The target is the bifunctional PutA protein of Gammaproteobacteria, possibly a single domain of it.

Target sequence: MLCLADDENDLLIQLAAVLAVGSSAVWPETDISKPLRARLPKDVQARIKLIPDWTKDEVIFDAVLHHGDSDQLRAICQQIAQRSGAIVGVNGLSHGETNVPLERLVIERALSVNTAAAGGNASLMTIG

Starting nanobody binder, numbered sequentially along the chain: EVQLVESGGGLVQTGGSLRLSCTASGSISSFIYMGWYRQVPGTQYELVAGIFSDGLTLYEDSVKGRFTISRDNAKNTLYLQMNSLKPEDTGMYYCAGVSLSAGGLSWGQGTQVTVSS

In silico complex, binder last:
């Protein structure tokens, strides 16, 4: 999952959500993300991929988490819409927000890993 | 897969304290991450607190200084000490654990916390 944020706390909130749905994080390489990843345990570092430019088509992710303002989110949605391949969901959060849409991330991960009618993972989507 | 079971929830008055426990059916020593999440019905899940394998902790801003996450690998248990409870802390509290060794993600079934005014 692509993780876009301007500070360490928002990156950690996103990471906690990514791990909680059994996924891995893709972090753009920045002066914030590089030293933060290096401070995390090596086992956690294995679940975080640093990348120089997430806009390149060879960068693969199944969903986007974004902490920031609505103008930043709109720009990210436009960049995602211009990518070739399958459409990726963008989940926008306000700075410091902890209400991460875990149920949506589970759905997006299941669709990415299993594109056929894989009912097993889709069962987490059953009506409450 | 390791199963997680939460306990210690209940009804408490504002300003009160609760200690939640998340007991694992197996070893948690290989878990790279464990966390507490809460949900009020009809809302999204909220991160409350997390702990990484080296002891690094993460807290939601509204609980900092009031809640403490900890883990006891010998007892295979994750804890959440909740002090100075407020009505907005009301919700269903879930424990999650992530292990690399089994590709494992485990979620508990939740324990209800209700804080009355």
């Amino acid at each position: 999952m692509l993780c876009l944020a301007d500070d360490e706390n928002d990156l950690l909130i996103q990471l906690a959500a990514v791990l909680a749905v059994g996924s891995s994080a893709v972090w753009p390489e920045t002066d914030i993300s590089k030293p933060l990843r290096a401070r995390l345990p090596k086992d956690v570092q294995a679940r975080i991929k640093l990348i120089p430019d997430w806009t390149k088509d060879e960068v693969i992710f199944d969903a986007v988490l974004h902490h920031g303002d609505s103008d930043q989110l709109r720009a990210i949605c436009q960049q995602i819409a211009q990518r070739s391949g399958a459409i990726v969901g963008v989940n926008g959060l306000s700075h410091g927000e902890t209400n991460v849409p875990l149920e949506r991330l589970v759905i997006e991960r299941a669709l990415s890993v299993n594109t056929a009618a894989a009912g097993g993972n889709a069962s987490l989507m059953t009506i409450g | 897969e390791v199963q997680l079971v939460e306990s210690g929830g209940g009804l408490v008055q504002t300003g009160g304290s609760l200690r939640l426990s998340c007991t694992a059916s197996g070893s948690i020593s290989s878990f790279i991450y464990m966390g507490w999440y809460r949900q009020v019905p009809g809302t999204q899940y909220e991160l409350v607190a997390g702990i990484f394998s080296d002891g690094l902790t993460l807290y939601e801003d509204s609980v900092k200084g009031r809640f403490t996450i900890s883990r006891d690998n010998a007892k295979n248990t994750l804890y959440l000490q909740m002090n100075s409870l407020k009505p907005e802390d009301t919700g269903m509290y879930y424990c999650a654990g992530v292990s690399l060794s089994a590709g494992g993600l485990s979620w508990g079934q939740g324990t209800q916390v209700t804080v009355s005014s």

All structures and binding effects here are predictions from modelled interfaces, not measurements.

The first candidate changes the binder's Leu58 to Trp, and the predicted consequence for complex formation is a loss. In the parent sequence, this CDR2 leucine rests against Leu12 on a target helix. The variant cannot be placed on the target with confidence, so its contacts are unknown, but the indole ring may be too bulky for this spot. The leucine stays.

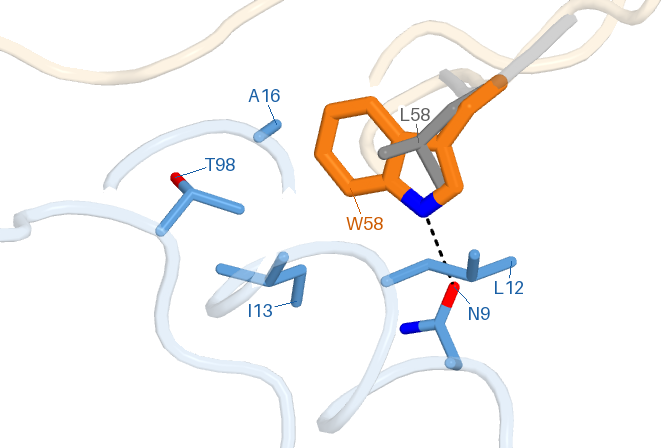
Leu58 to Trp near target Leu12, Ile13 and Ala16, with the old side chain in gray, the new one in orange and target residues in blue. In every panel, a dashed line is a polar contact in that particular model; the discussion ignores those that don't recur across predictions.

For binding to the target, Phe52 to Val is predicted to be very harmful. The phenylalanine, also in CDR2, lies against target Leu15 and Val44, and no reliable binding mode emerges without it. Valine is hydrophobic too, but probably too short to span these two residues. The substitution is dropped.

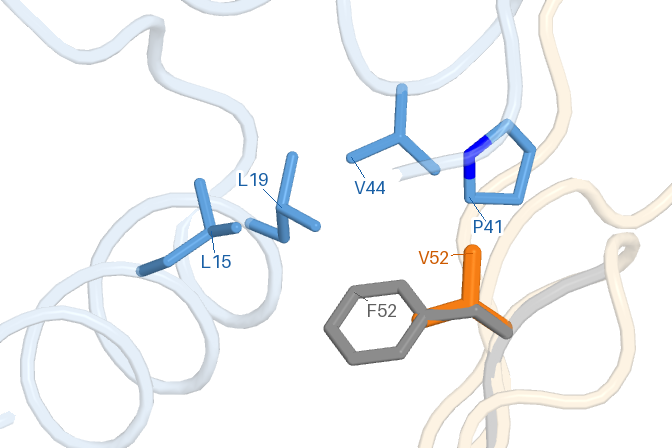
Phe52 to Val, overlaid on the parent's pose, with target Leu15, Leu19, Pro41 and Val44.

Looking at Leu105 to Phe, the computed binding verdict is unfavorable. This CDR3 leucine contacts target Ala20 and Val21, while the variant's position on the target is uncertain. A rigid ring may settle against these small side chains less easily than leucine does, and the parent sequence is retained.

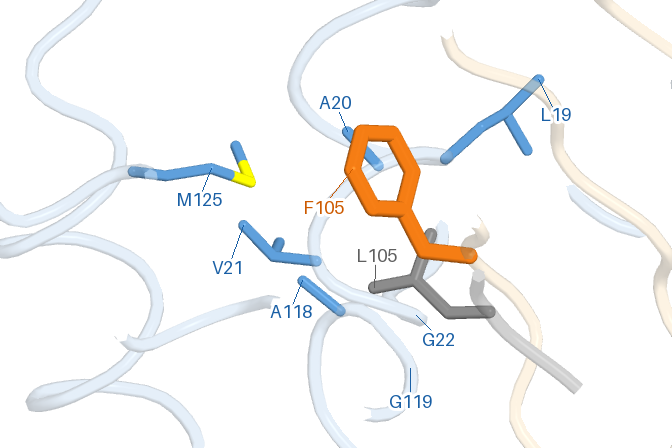
Leu105 to Phe beside target Leu19, Ala20, Val21 and Gly22.

With Ile32 to Tyr, the binder's modelled hold on the target loosens. The isoleucine sits in CDR1 and touches target Asp43. Tyrosine could in principle offer that carboxylate a hydrogen bond, but no dependable complex is obtained, perhaps because the larger side chain lacks room. Ile32 remains.

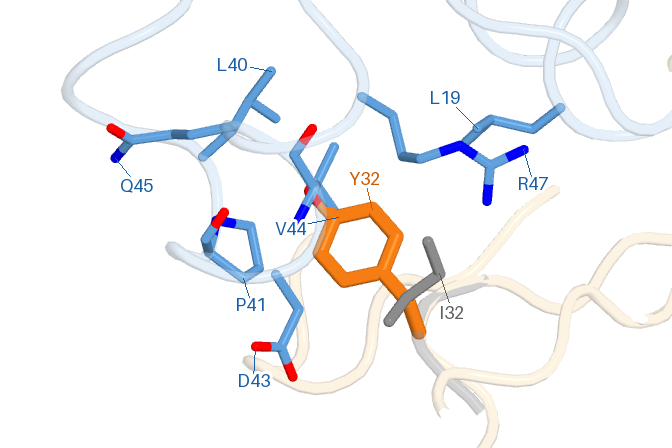
Ile32 to Tyr, superimposed on the parent's pose, near target Leu19, Asp43, Val44 and Arg47.

In the Tyr33 to Ile variant, binding is predicted to be about as strong as in the parent sequence. This CDR1 tyrosine covers target Ala16 and Leu19, whereas isoleucine reaches only Ala16. The binder shifts: its Ile32 leaves target Asp43 for Leu19 and Val44, and its Leu47 gains a backbone hydrogen bond to target Thr98. Meanwhile, its Tyr37 loses a hydrogen bond to the backbone of target Ala16 and a contact with Ala20. Gains and losses appear to cancel, and the substitution is not adopted.

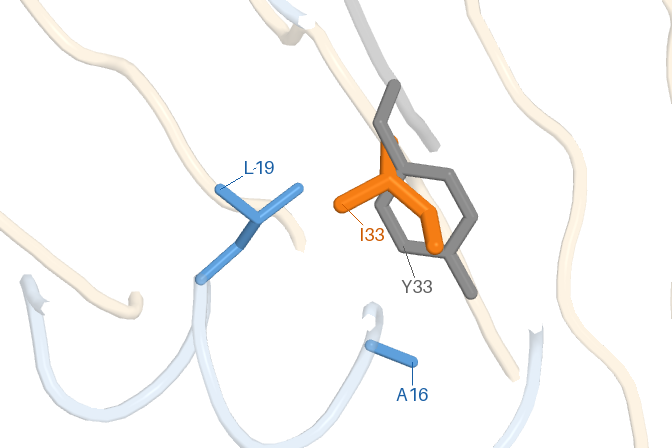
Tyr33 to Ile with target Ala16 and Leu19.

The next candidate changes Phe52 to Asn, and the expected consequence for complex formation is a large loss. A small polar amide replaces the ring that contacts target Leu15 and Val44, and the complex can no longer be modelled with confidence. As with valine, the likely problem is the missing broad nonpolar surface. Phe52 is kept.

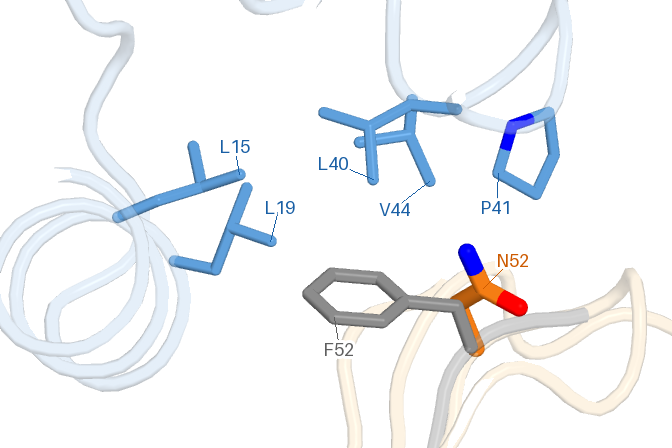
Phe52 to Asn, laid over the parent's pose, among target Leu15, Leu19, Leu40, Pro41 and Val44.

For target binding, Leu56 to Phe is computed to be harmful. This CDR2 leucine only grazes target Leu40, so a larger side chain might seem a way to extend the contact. The variant has no trustworthy placement, however, and the contacts do not explain why. The parent sequence stands.

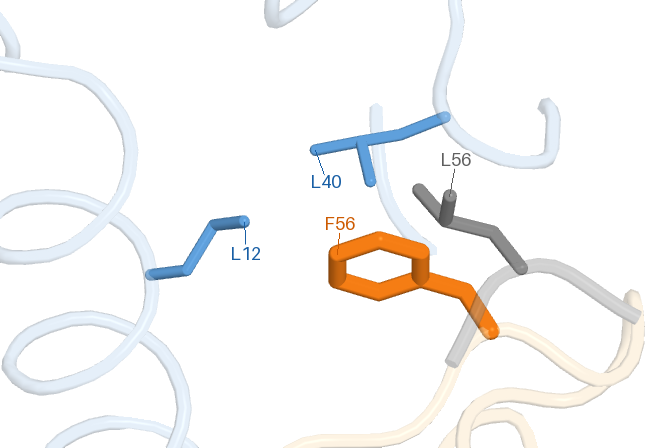
Leu56 to Phe beside target Leu12 and Leu40.

Turning to Asp54 to Asn, the predicted verdict is favorable. Both side chains at this CDR2 position lie against target Pro41, but asparagine adds a hydrogen bond to the backbone of target Arg39. Its amide can donate to a backbone carbonyl, which a charged aspartate cannot do.

Elsewhere, the binder's Ile32 trades target Asp43 for Leu19 and Val44, and its Leu47 gains a backbone hydrogen bond to target Thr98. Its Tyr33 loses target Leu19, and its Tyr37 loses the bond to target Ala16. Much the same rearrangement accompanies Tyr33 to Ile without benefit, which points to the new amide as the likely source of the gain. This candidate becomes the parent sequence.

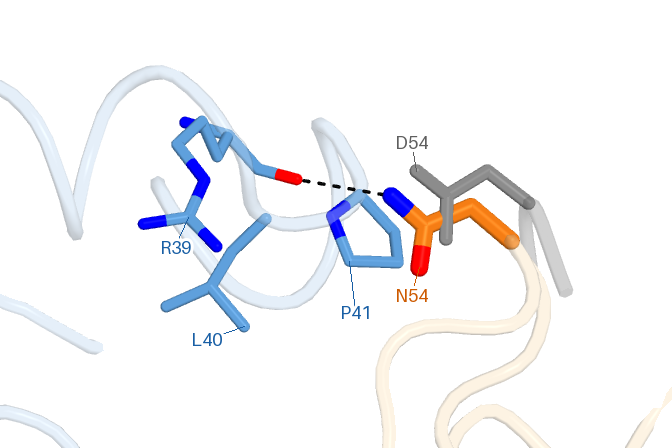
Asp54 to Asn with target Arg39, Leu40 and Pro41.

With Leu58 to Pro, the predicted hold on the target loosens sharply. In the new parent sequence, Leu58 contacts both Leu12 and Ile13 of the target, and proline keeps only Leu12. The binder shifts, regaining some contacts of the starting design but losing those of its Ile32 with target Leu19 and its Asp61 with target Gly96. Proline has less reach and no backbone NH, so it may disturb the local backbone as well as the packing. It is discarded.

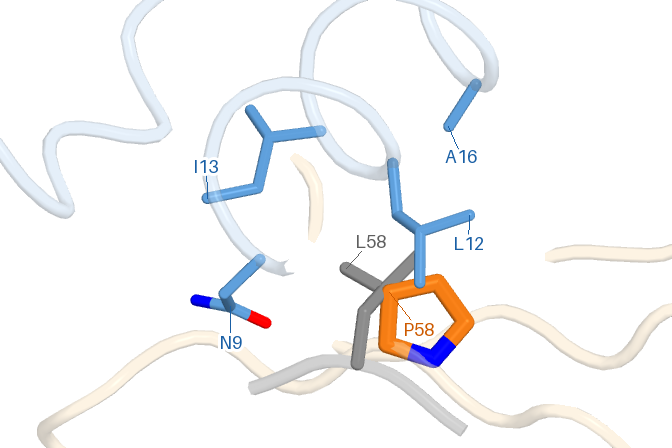
Leu58 to Pro near target Asn9, Leu12, Ile13 and Ala16.

In the Asn54 to Val variant, modelled binding is far weaker than in the parent sequence. Valine still touches target Pro41 but cannot form the hydrogen bond to the Arg39 backbone, and the binder's Ile32 also loses target Leu19. Nonpolar contact alone seems a poor replacement for the amide, so Asn54 stays.

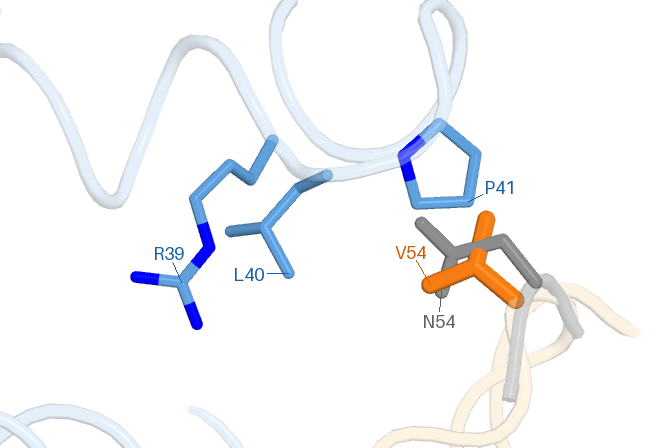
Asn54 to Val beside target Arg39, Leu40 and Pro41.

Another candidate changes Phe52 to Trp, and the computed consequence for complex formation is a loss. In the current parent sequence, the phenylalanine nestles among target Leu12, Leu15, Leu40, Pro41 and Val44, and tryptophan touches the same residues. The differences lie elsewhere: binder Val98 gains target Ala20, but binder Ile32, Leu58 and Asp61 lose target Leu19, Ile13 and Gly96, respectively. The larger ring plausibly fits at the expense of the surrounding interface. It is not carried forward.

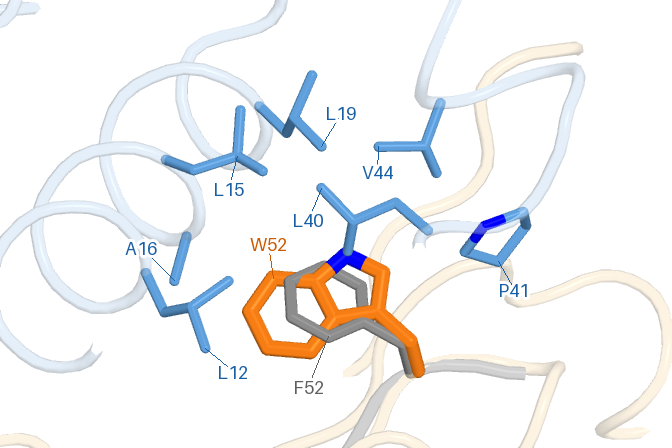
Phe52 to Trp among target Leu12, Leu15, Leu40, Pro41 and Val44.

For binding, Leu100 to Glu is expected to be harmful. This CDR3 leucine leans on target Asp43. Glutamate keeps the contact but brings one negative charge close to another, and repulsion is the likely cost. Other contacts reshuffle, with binder Tyr33 regaining target Leu19, for example, while binder Leu47 and Leu58 lose their packing against target Thr98 and Ile13. Leu100 is retained.

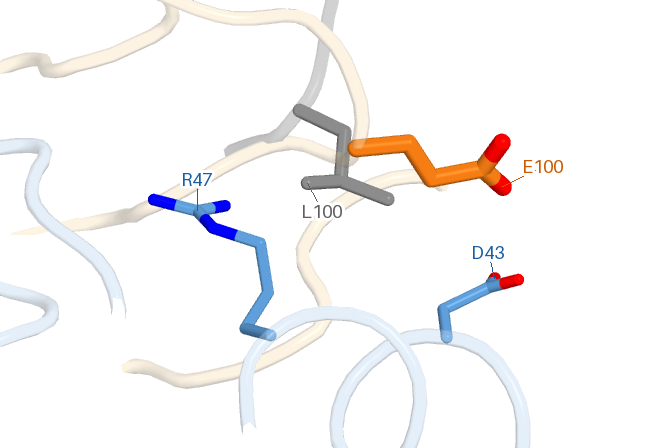
Leu100 to Glu with target Asp43 and Arg47.

Looking at Phe52 to Ile, the predicted verdict is strongly unfavorable. The ring's contacts with the hydrophobic cluster around target Leu15 and Val44 give way to a complex too uncertain to interpret. Valine, asparagine and isoleucine all cost more than tryptophan does, suggesting that this site needs a flat aromatic face, ideally of phenylalanine's size. The parent sequence is unchanged.

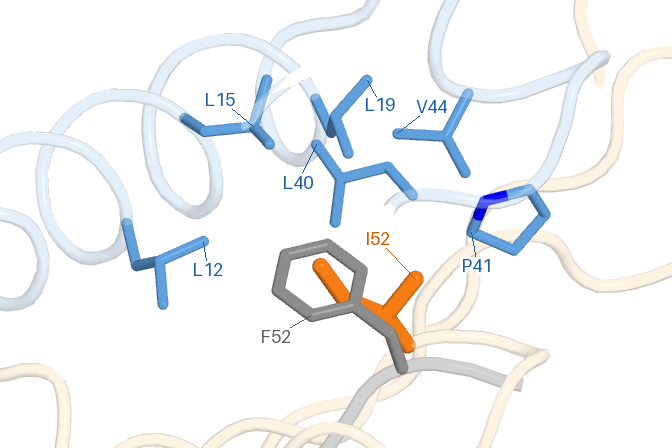
Phe52 to Ile surrounded by target Leu12, Leu15, Leu19, Leu40, Pro41 and Val44.

With Leu58 to Ile, the computed hold on the target loosens. Isoleucine keeps target Leu12 but misses Ile13, and binder Asp61 loses its contact with target Gly96. The two side chains are equal in size, but isoleucine branches closer to the backbone. Together with the tryptophan and proline results, this suggests that leucine's particular shape matters here, and Leu58 remains.

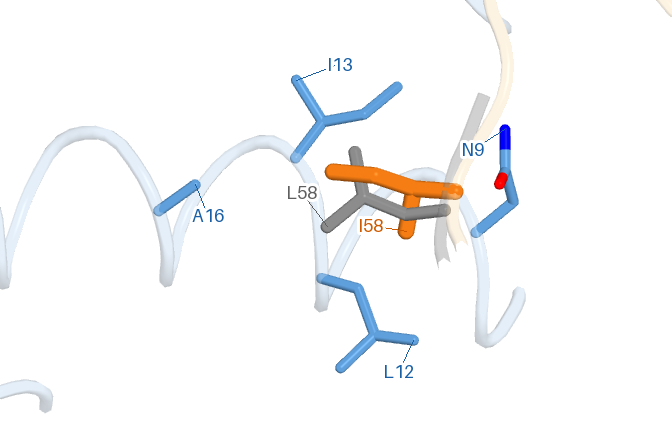
Leu58 to Ile alongside target Asn9, Leu12, Ile13 and Ala16.

In the Asn54 to Leu variant, binding is predicted to be much weaker than in the parent sequence. Leucine resembles asparagine in outline but cannot donate a side-chain hydrogen bond to the backbone of target Arg39, and no convincing complex forms in the model. Aspartate, valine and leucine all lack that donor, which probably explains why each trails asparagine. The substitution is set aside.

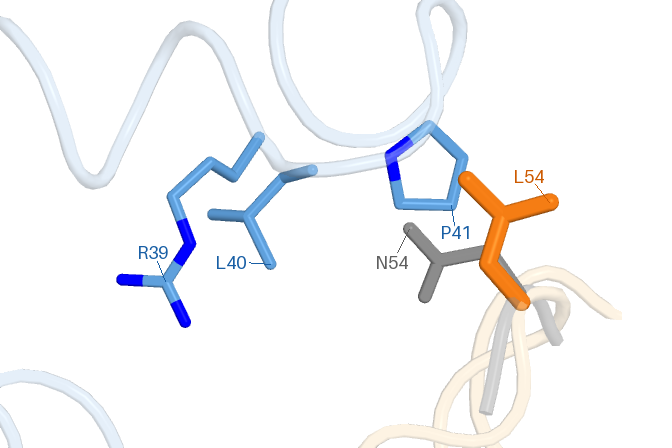
Asn54 to Leu near target Arg39, Leu40 and Pro41.

The next candidate changes Gly103 to Pro, and the predicted consequence for complex formation is a gain. Neither residue at this CDR3 position makes lasting contact with the target, and the only other difference is that binder Ile32 loses target Leu19. The contacts therefore do not explain the result. Proline restricts the backbone far more than glycine and may steady the loop in a shape suited to binding. This candidate becomes the parent sequence.

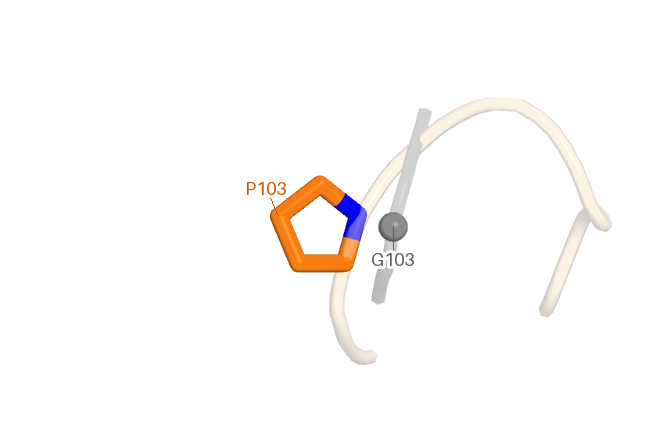
Gly103 to Pro, with no target residue close enough to be drawn.

For binding to the target, Ile32 to Ala is predicted to make little difference. The isoleucine now rests on target Val44, while alanine only brushes Asp43 and Val44. CDR3 appears to compensate: binder Leu100 gains packing and a backbone hydrogen bond with target Arg47, and binder Gly104 forms a backbone-to-backbone hydrogen bond with target Ala20. Position 32 seems to tolerate shrinking better than enlargement to tyrosine. With no clear advantage, the substitution is not adopted.

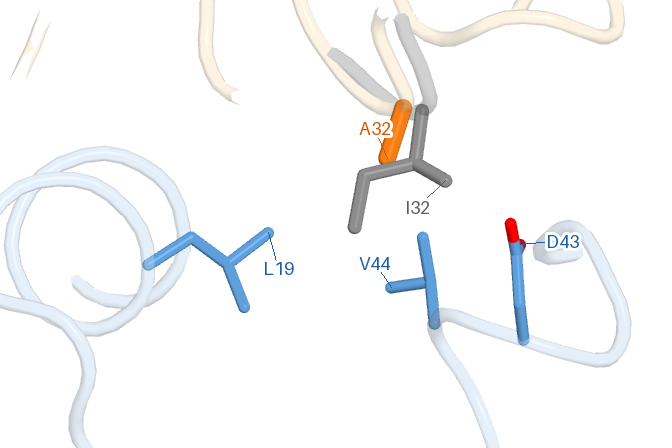
Ile32 to Ala with target Leu19, Asp43 and Val44.

The best design overall carries Asp54 to Asn and Gly103 to Pro. Its predicted binding is far better than that of the starting nanobody, and its interface is modelled with moderate confidence.

Final sequence: EVQLVESGGGLVQTGGSLRLSCTASGSISSFIYMGWYRQVPGTQYELVAGIFSNGLTLYEDSVKGRFTISRDNAKNTLYLQMNSLKPEDTGMYYCAGVSLSAPGLSWGQGTQVTVSS

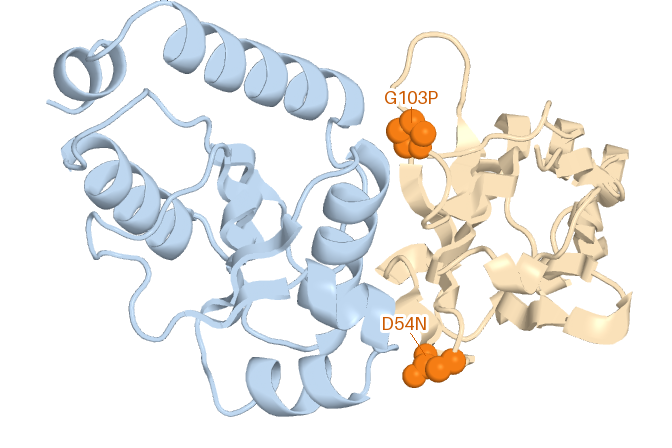
The whole final complex, with the target in pale blue, the binder in pale orange and the side chains that differ from the start as orange spheres.

The predictions favor a binder whose CDR2 fits closely against the target's hydrophobic surface. Position 52 does best with phenylalanine, set among target Leu12, Leu15, Leu40, Pro41 and Val44. Position 58 prefers leucine, reaching target Leu12 and Ile13, and leucine is also preferred to phenylalanine at position 56, beside target Leu12 and Leu40. Position 54 calls for asparagine, a neutral hydrogen-bond donor to the backbone of target Arg39.

In CDR3, the models favor leucine at 100 beside target Asp43, leucine at 105 against target Ala20, and proline at 103 despite its lack of steady contact. CDR1 is more forgiving, accepting alanine at 32 or isoleucine at 33. Backbone hydrogen bonds from binder Leu47, Tyr59 and Asp61 to target Thr98, Asn9 and Gly96, respectively, complete the modelled interface, though no candidate tests those positions.

The substitutions predicted to hurt, and so best avoided, are smaller or larger side chains at 52, valine or leucine at 54, proline or isoleucine at 58, a negative charge at 100, and the bulky aromatic rings tried at 32, 56, 58 and 105.